Biochemist: What surface of the target does this nanobody cover?

Structural biologist: A largely helical patch, with both charged and nonpolar side chains, on a PadR N-terminal domain-containing transcription regulator from Eubacteriales. All the structures and effects on binding here are computed, not measured.

Biochemist: The target sequence is: MTLPLSAPMLDLLVLSVIAEEDAYGYQIGRIIKRASATMKDSALYPILKRLQENHFVETYDRQFQGRNRKYYTITDAGRQYLAELTEEWERYRTVVDDIVKGGNLS

The starting nanobody is: EVQLVESGGGLVQPGGSLRLSCAASGFTFSVYYMSWVRQAPGKGLEWVATIGTSGPTTDYVDSVKGRFTISRDNAKKSLYLQMNSLRAEDTAVYYCAAIAKTMSGTTGEILYRGQGTLVTVSS

Numbering each chain sequentially, without an antibody scheme, where do they meet?

Structural biologist: In the binder's CDR1, Thr28, Val31 and Tyr32 lie along the target helix bearing Arg79, Leu82, Ala83, Thr86 and Glu87. Binder Tyr33 and the CDR2 residues Thr53, Ser54 and Thr57 hydrogen-bond to target Glu20.

Biochemist: So if I introduce Gly55→Arg in the binder's CDR2, does binding go down?

Structural biologist: Yes, it is predicted to drop. Gly55 only grazes target Glu20, and the arginine variant cannot be placed reliably, so contacts offer no explanation. The loop may need glycine's flexibility here. The starting design remains the running best.

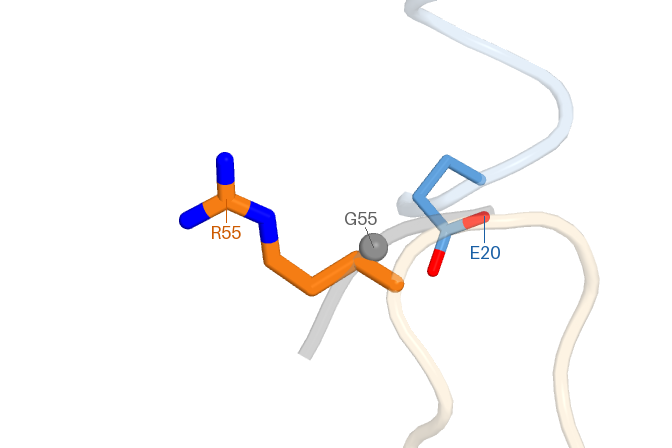
Gly55→Arg near target Glu20, with the old side chain gray, the new one orange and target residues blue. Here and below, any dashes link polar atoms that lie close in one sampled model; some don't hold up in repeat predictions, and the text doesn't count them.

Biochemist: What would you expect Tyr33→Trp in CDR1 and Gly52→Ser in CDR2 to do to binding, if anything?

Structural biologist: Strengthen it greatly, by the prediction. Tyr33 hydrogen-bonds to the backbone of target Glu20; tryptophan bonds to the backbones of both Ala19 and Glu20 and rests against the glutamate. Ser52 adds a hydrogen bond to Glu20, which glycine hardly reaches. Bonds from binder Val31 to target Arg79 and binder Thr57 to Glu20 disappear. Neither mutation can be credited alone, and both are carried forward.

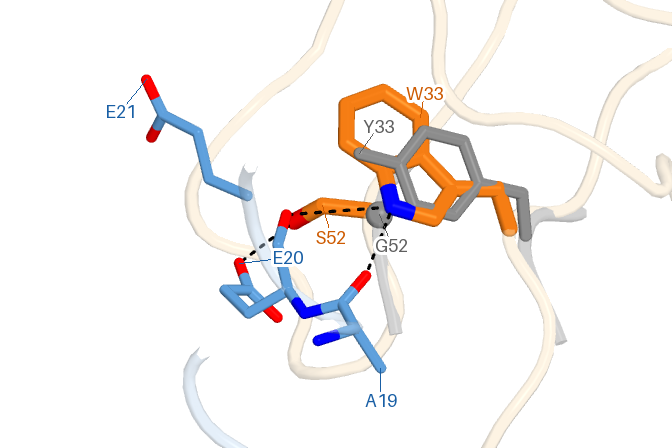
Tyr33→Trp and Gly52→Ser, with target Ala19, Glu20 and Glu21.

Biochemist: Does Thr28→Trp in CDR1, with Lys101→Arg in CDR3, compromise binding relative to the running best?

Structural biologist: Yes, the predicted loss is severe. Thr28 sits against target Ala83 and Thr86 and hydrogen-bonds to Glu87, while Lys101 just brushes target Arg79. The variant has no dependable pose. An indole may be too large for the threonine's place, but the two mutations cannot be separated.

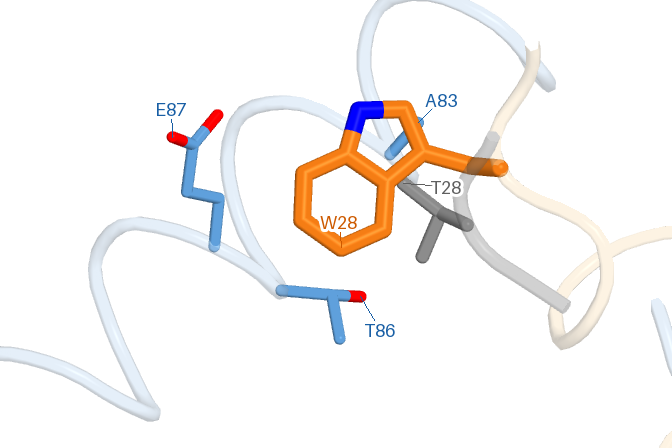
Thr28→Trp, with target Ala83, Thr86 and Glu87.

Biochemist: Can Val31→Leu with Ser54→His be regarded as beneficial for engaging the target?

Structural biologist: No, the pair is modelled as highly detrimental. Val31 nestles among target Arg79, Leu82 and Ala83, and Ser54 holds target Glu20 through both backbone and hydroxyl. Where the variant sits is uncertain, though either larger side chain could plausibly crowd its site.

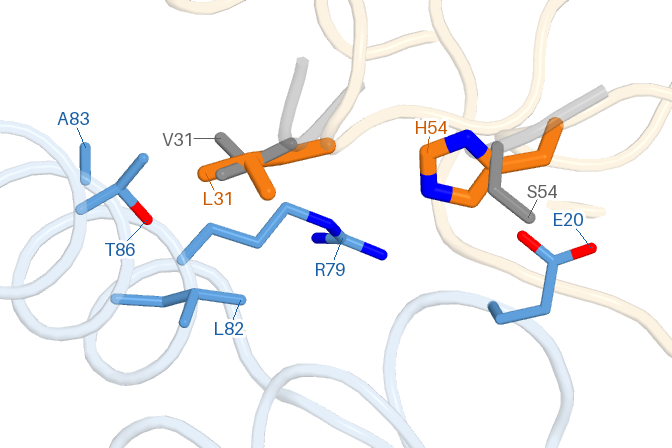
Val31→Leu and Ser54→His, with target Glu20, Arg79, Leu82, Ala83 and Thr86.

Biochemist: What does Ser52→Arg do to binding?

Structural biologist: It weakens predicted binding. Serine's hydrogen bond to target Glu20 gives way to packing against Glu20 and Glu21, plus a salt bridge to Glu21. Binder Val31 regains its backbone bond to target Arg79, and binder Thr53 gains packing against Glu20 as Pro56 loses it. The new contacts apparently do not repay the loss of a well-placed hydroxyl, so serine stays.

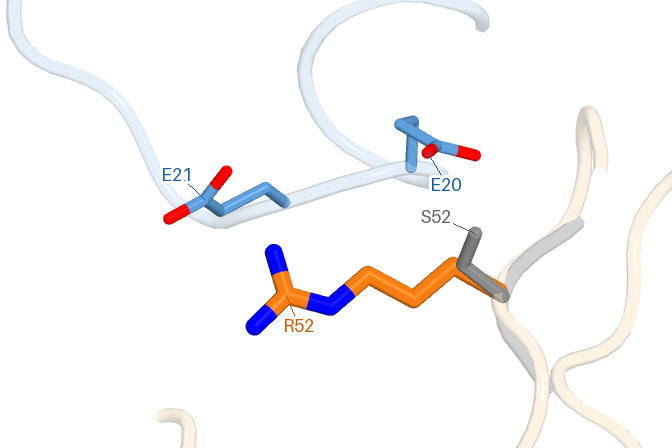
Ser52→Arg, with target Glu20 and Glu21.

Biochemist: If I introduce Thr53→Lys and Ser54→His, does binding go down?

Structural biologist: Yes, it drops sharply in the prediction. Both original residues hydrogen-bond to target Glu20 through backbone and side chain, and Thr53 also leans on target Ala19. No trustworthy pose emerges for the variant. Losing both hydroxyls probably dismantles the site for the carboxylate, despite lysine's complementary charge.

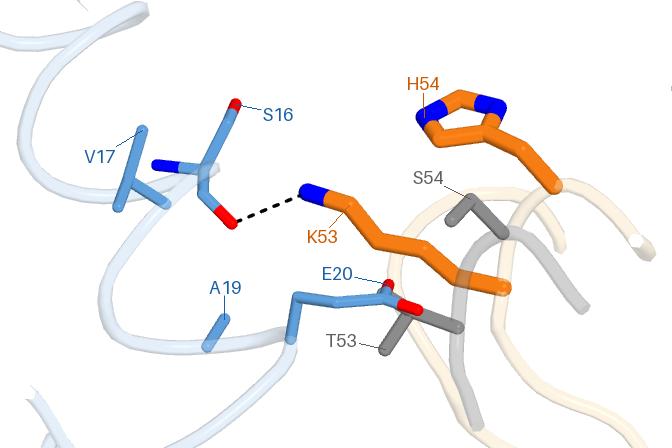
Thr53→Lys and Ser54→His, with target Ser16, Val17, Ala19 and Glu20.

Biochemist: What would you expect from Ser52→His with Lys101→Glu?

Structural biologist: Much weaker binding is expected. Ser52 bonds to target Glu20, and Lys101 lies at the fringe of target Arg79. The variant's placement is too uncertain to describe new contacts. Histidine's bulk, the charge reversal or both could be responsible.

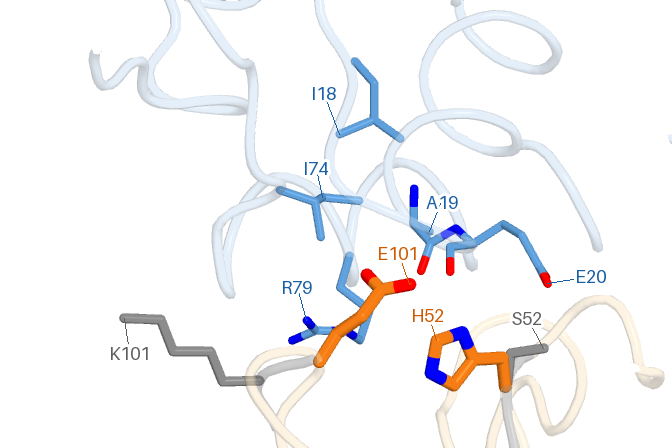
Ser52→His and Lys101→Glu laid onto the earlier design's pose, with target Ile18, Ala19, Glu20, Ile74 and Arg79.

Biochemist: Does Pro56→Arg in CDR2 compromise binding relative to the running best?

Structural biologist: No, it is a predicted improvement, and it is carried forward. Proline rests against target Glu20, whereas arginine scarcely contacts it in this model, so the contacts don't explain the gain. A positive charge near the target's acidic residues may help.

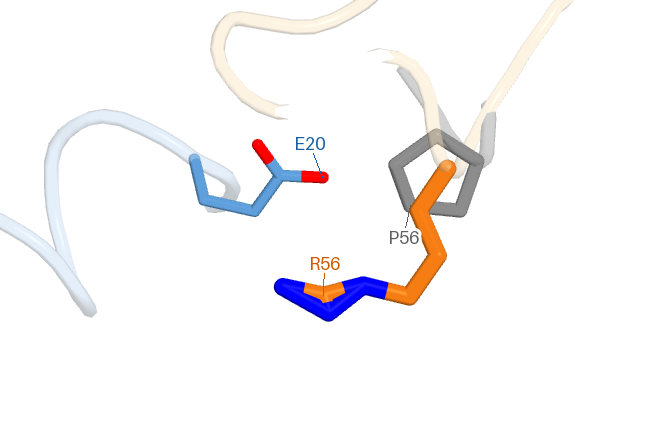
Pro56→Arg, with target Glu20.

Biochemist: Can Ser52→Met be regarded as beneficial?

Structural biologist: No, it is computed to be very detrimental. Methionine meets target Glu21 but gives up the hydrogen bond to Glu20. The binder shifts, and its Thr53 leaves target Ala19. As with arginine, a long side chain seems a poor substitute for a small hydrogen-bond donor.

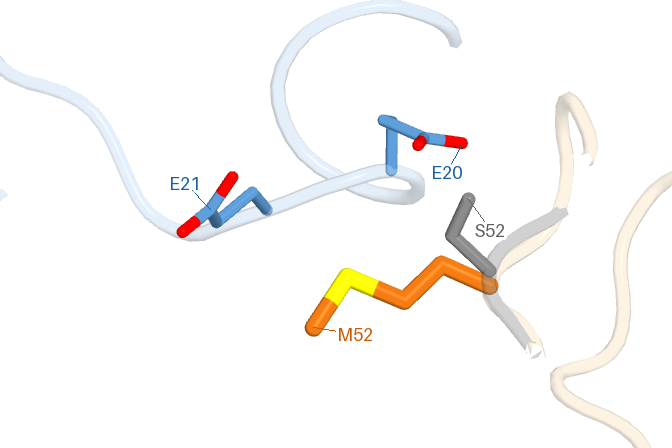
Ser52→Met, with target Glu20 and Glu21.

Biochemist: What do Thr53→Glu and Arg56→Asn together do to binding?

Structural biologist: They weaken it greatly in the prediction, leaving no credible pose. Thr53 normally contacts target Ala19 and bonds to Glu20, which Arg56 only skims. Placing a carboxylate beside Glu20 while removing a positive charge could cause repulsion, although each mutation's share is unknown.

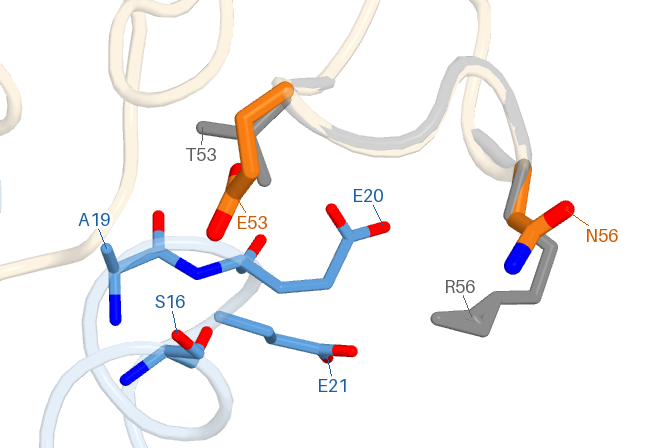
Thr53→Glu and Arg56→Asn laid onto the earlier design's pose, with target Ser16, Ala19, Glu20 and Glu21.

Biochemist: And if I introduce Thr28→Asn, does binding go down?

Structural biologist: Yes, modelled binding falls steeply. Asparagine keeps the contact with target Ala83 but loses both the packing against Thr86 and the hydrogen bond to Glu87. Polarity alone seems insufficient. Threonine presents a methyl and a hydroxyl close to the backbone, which probably suits this partly nonpolar, partly acidic spot.

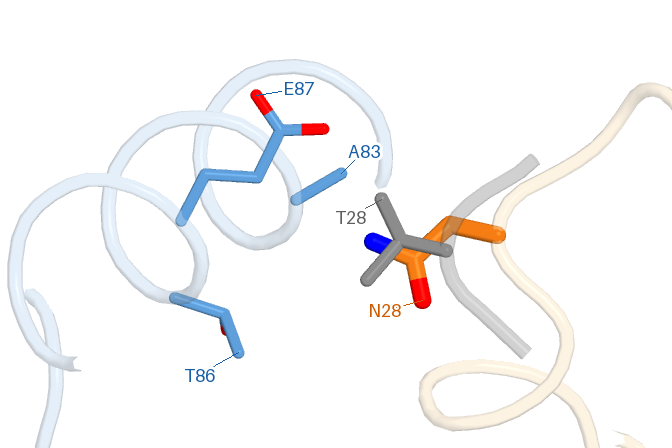
Thr28→Asn, with target Ala83, Thr86 and Glu87.

Biochemist: What would you expect Thr53→Val to do, if anything?

Structural biologist: Weaken binding, according to the prediction. Valine has nearly threonine's shape, with a methyl replacing the hydroxyl. It lies against target Glu20, but the side-chain and backbone hydrogen bonds are gone, as is the contact with Ala19. That suggests the hydroxyl itself matters.

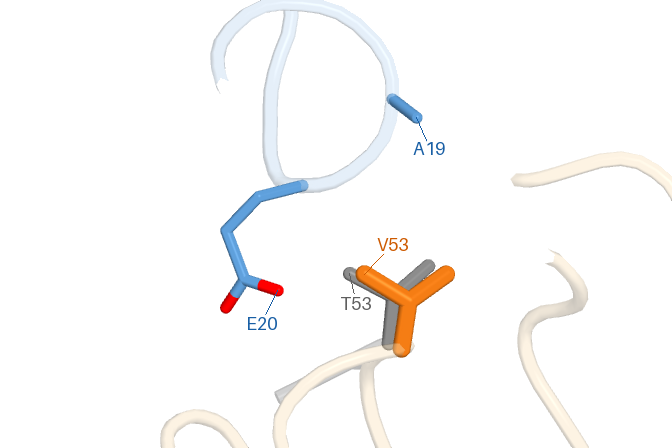
Thr53→Val, with target Ala19 and Glu20.

Biochemist: Does Ser30→Thr in CDR1 compromise binding?

Structural biologist: No, it is predicted to roughly match the running best. Either residue makes only glancing contact with target Thr86, so the extra methyl seems to have little to act on. Serine stays.

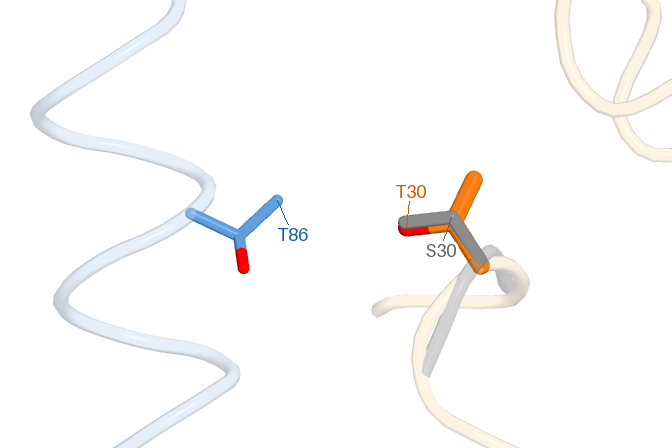
Ser30→Thr, with target Thr86.

Biochemist: Is Arg56→Tyr beneficial for engaging the target?

Structural biologist: No, it is modelled as detrimental. Both side chains hardly touch target Glu20, so direct contacts don't account for it. Arginine outperforms both proline and tyrosine here, which is consistent with a benefit from its charge.

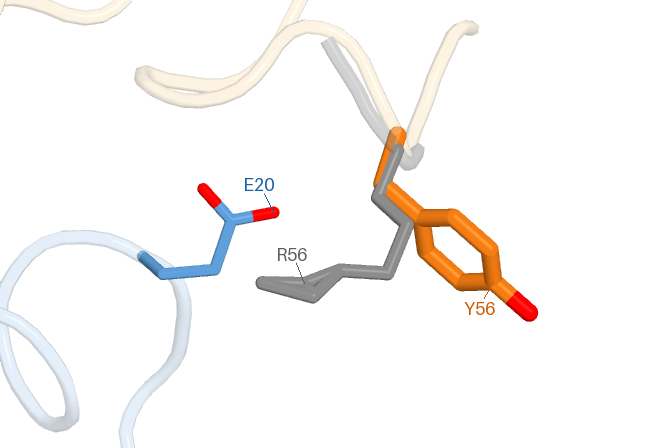
Arg56→Tyr, with target Glu20.

Biochemist: What do Thr28→Ser and Tyr32→Leu do to binding?

Structural biologist: They weaken predicted binding severely. Ser28 retains only a faint contact with target Ala83, losing Thr86 and Glu87, and Leu32 barely reaches target Arg79, against which tyrosine lies. Binder Val31 also comes off Arg79, and binder Thr53 off target Ala19. The smaller side chains may loosen the fit along the helix, but neither can be blamed alone.

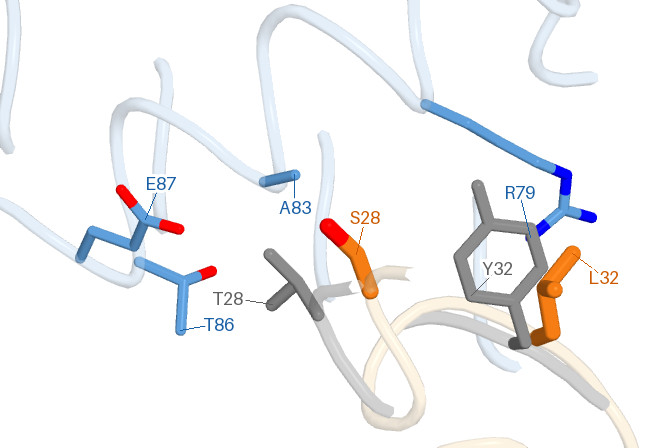
Thr28→Ser and Tyr32→Leu, with target Arg79, Ala83, Thr86 and Glu87.

Biochemist: If I introduce Ser104→Gly in CDR3, does binding go down?

Structural biologist: No, it is predicted to go up, and this variant becomes the running best. Serine has no consistent target contact, whereas the glycine backbone hydrogen-bonds to target Asp22 and Tyr60. Binder Lys101 gains a salt bridge to Asp22, and binder Met103 settles against target Glu58 and Thr73. Glycine's small size and backbone freedom probably let the loop approach the target's strands.

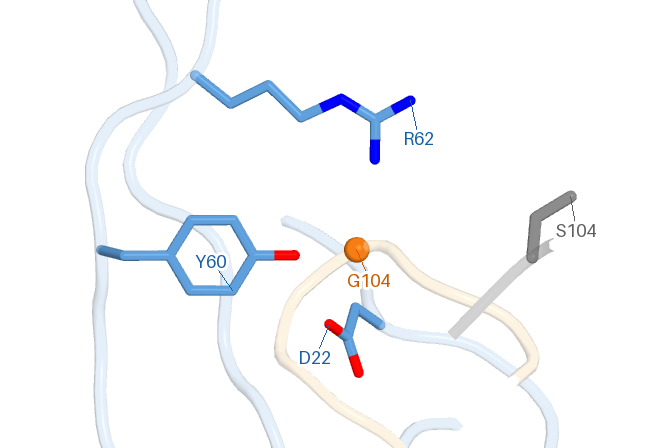
Ser104→Gly, with the old binder laid onto the new pose and target Asp22, Tyr60 and Arg62.

Biochemist: Which design is best overall?

Structural biologist: The one combining Tyr33→Trp, Gly52→Ser, Pro56→Arg and Ser104→Gly. It is predicted to bind far better than the start, with a confidently modelled interface.

Its sequence is: EVQLVESGGGLVQPGGSLRLSCAASGFTFSVYWMSWVRQAPGKGLEWVATISTSGRTTDYVDSVKGRFTISRDNAKKSLYLQMNSLRAEDTAVYYCAAIAKTMGGTTGEILYRGQGTLVTVSS

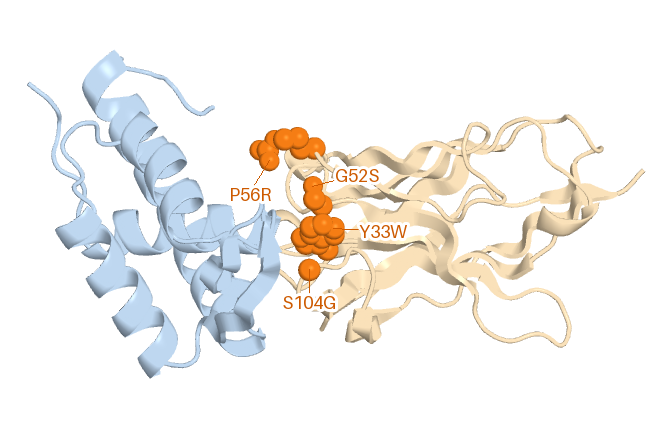
The whole final complex, with the target pale blue, the binder pale orange and side chains that differ from the start as orange spheres.

Biochemist: What does this target want from a binder, then?

Structural biologist: The predictions favor surrounding target Glu20 with hydrogen-bond donors: small hydroxyl side chains at binder positions 52, 53 and 54, with Trp33 bonding to the adjacent target backbone. Arginine is preferred at binder position 56, and in the final model it forms a salt bridge with Glu20.

Along the helix, they favor binder Thr28 against target Ala83, Thr86 and Glu87. The best design also keeps a compact, nonpolar Val31 against target Leu82 and Ala83 and an aromatic Tyr32 against target Arg79, though neither is varied alone. In CDR3, glycine is favored at 104, with binder Lys101 pairing with target Asp22 and binder Met103 covering target Glu58, Tyr60 and Thr73.

Binder position 30 accepts serine or threonine. The predictions argue against long side chains at 52, removing the CDR2 hydroxyls around Glu20, arginine at 55 and replacing Thr28.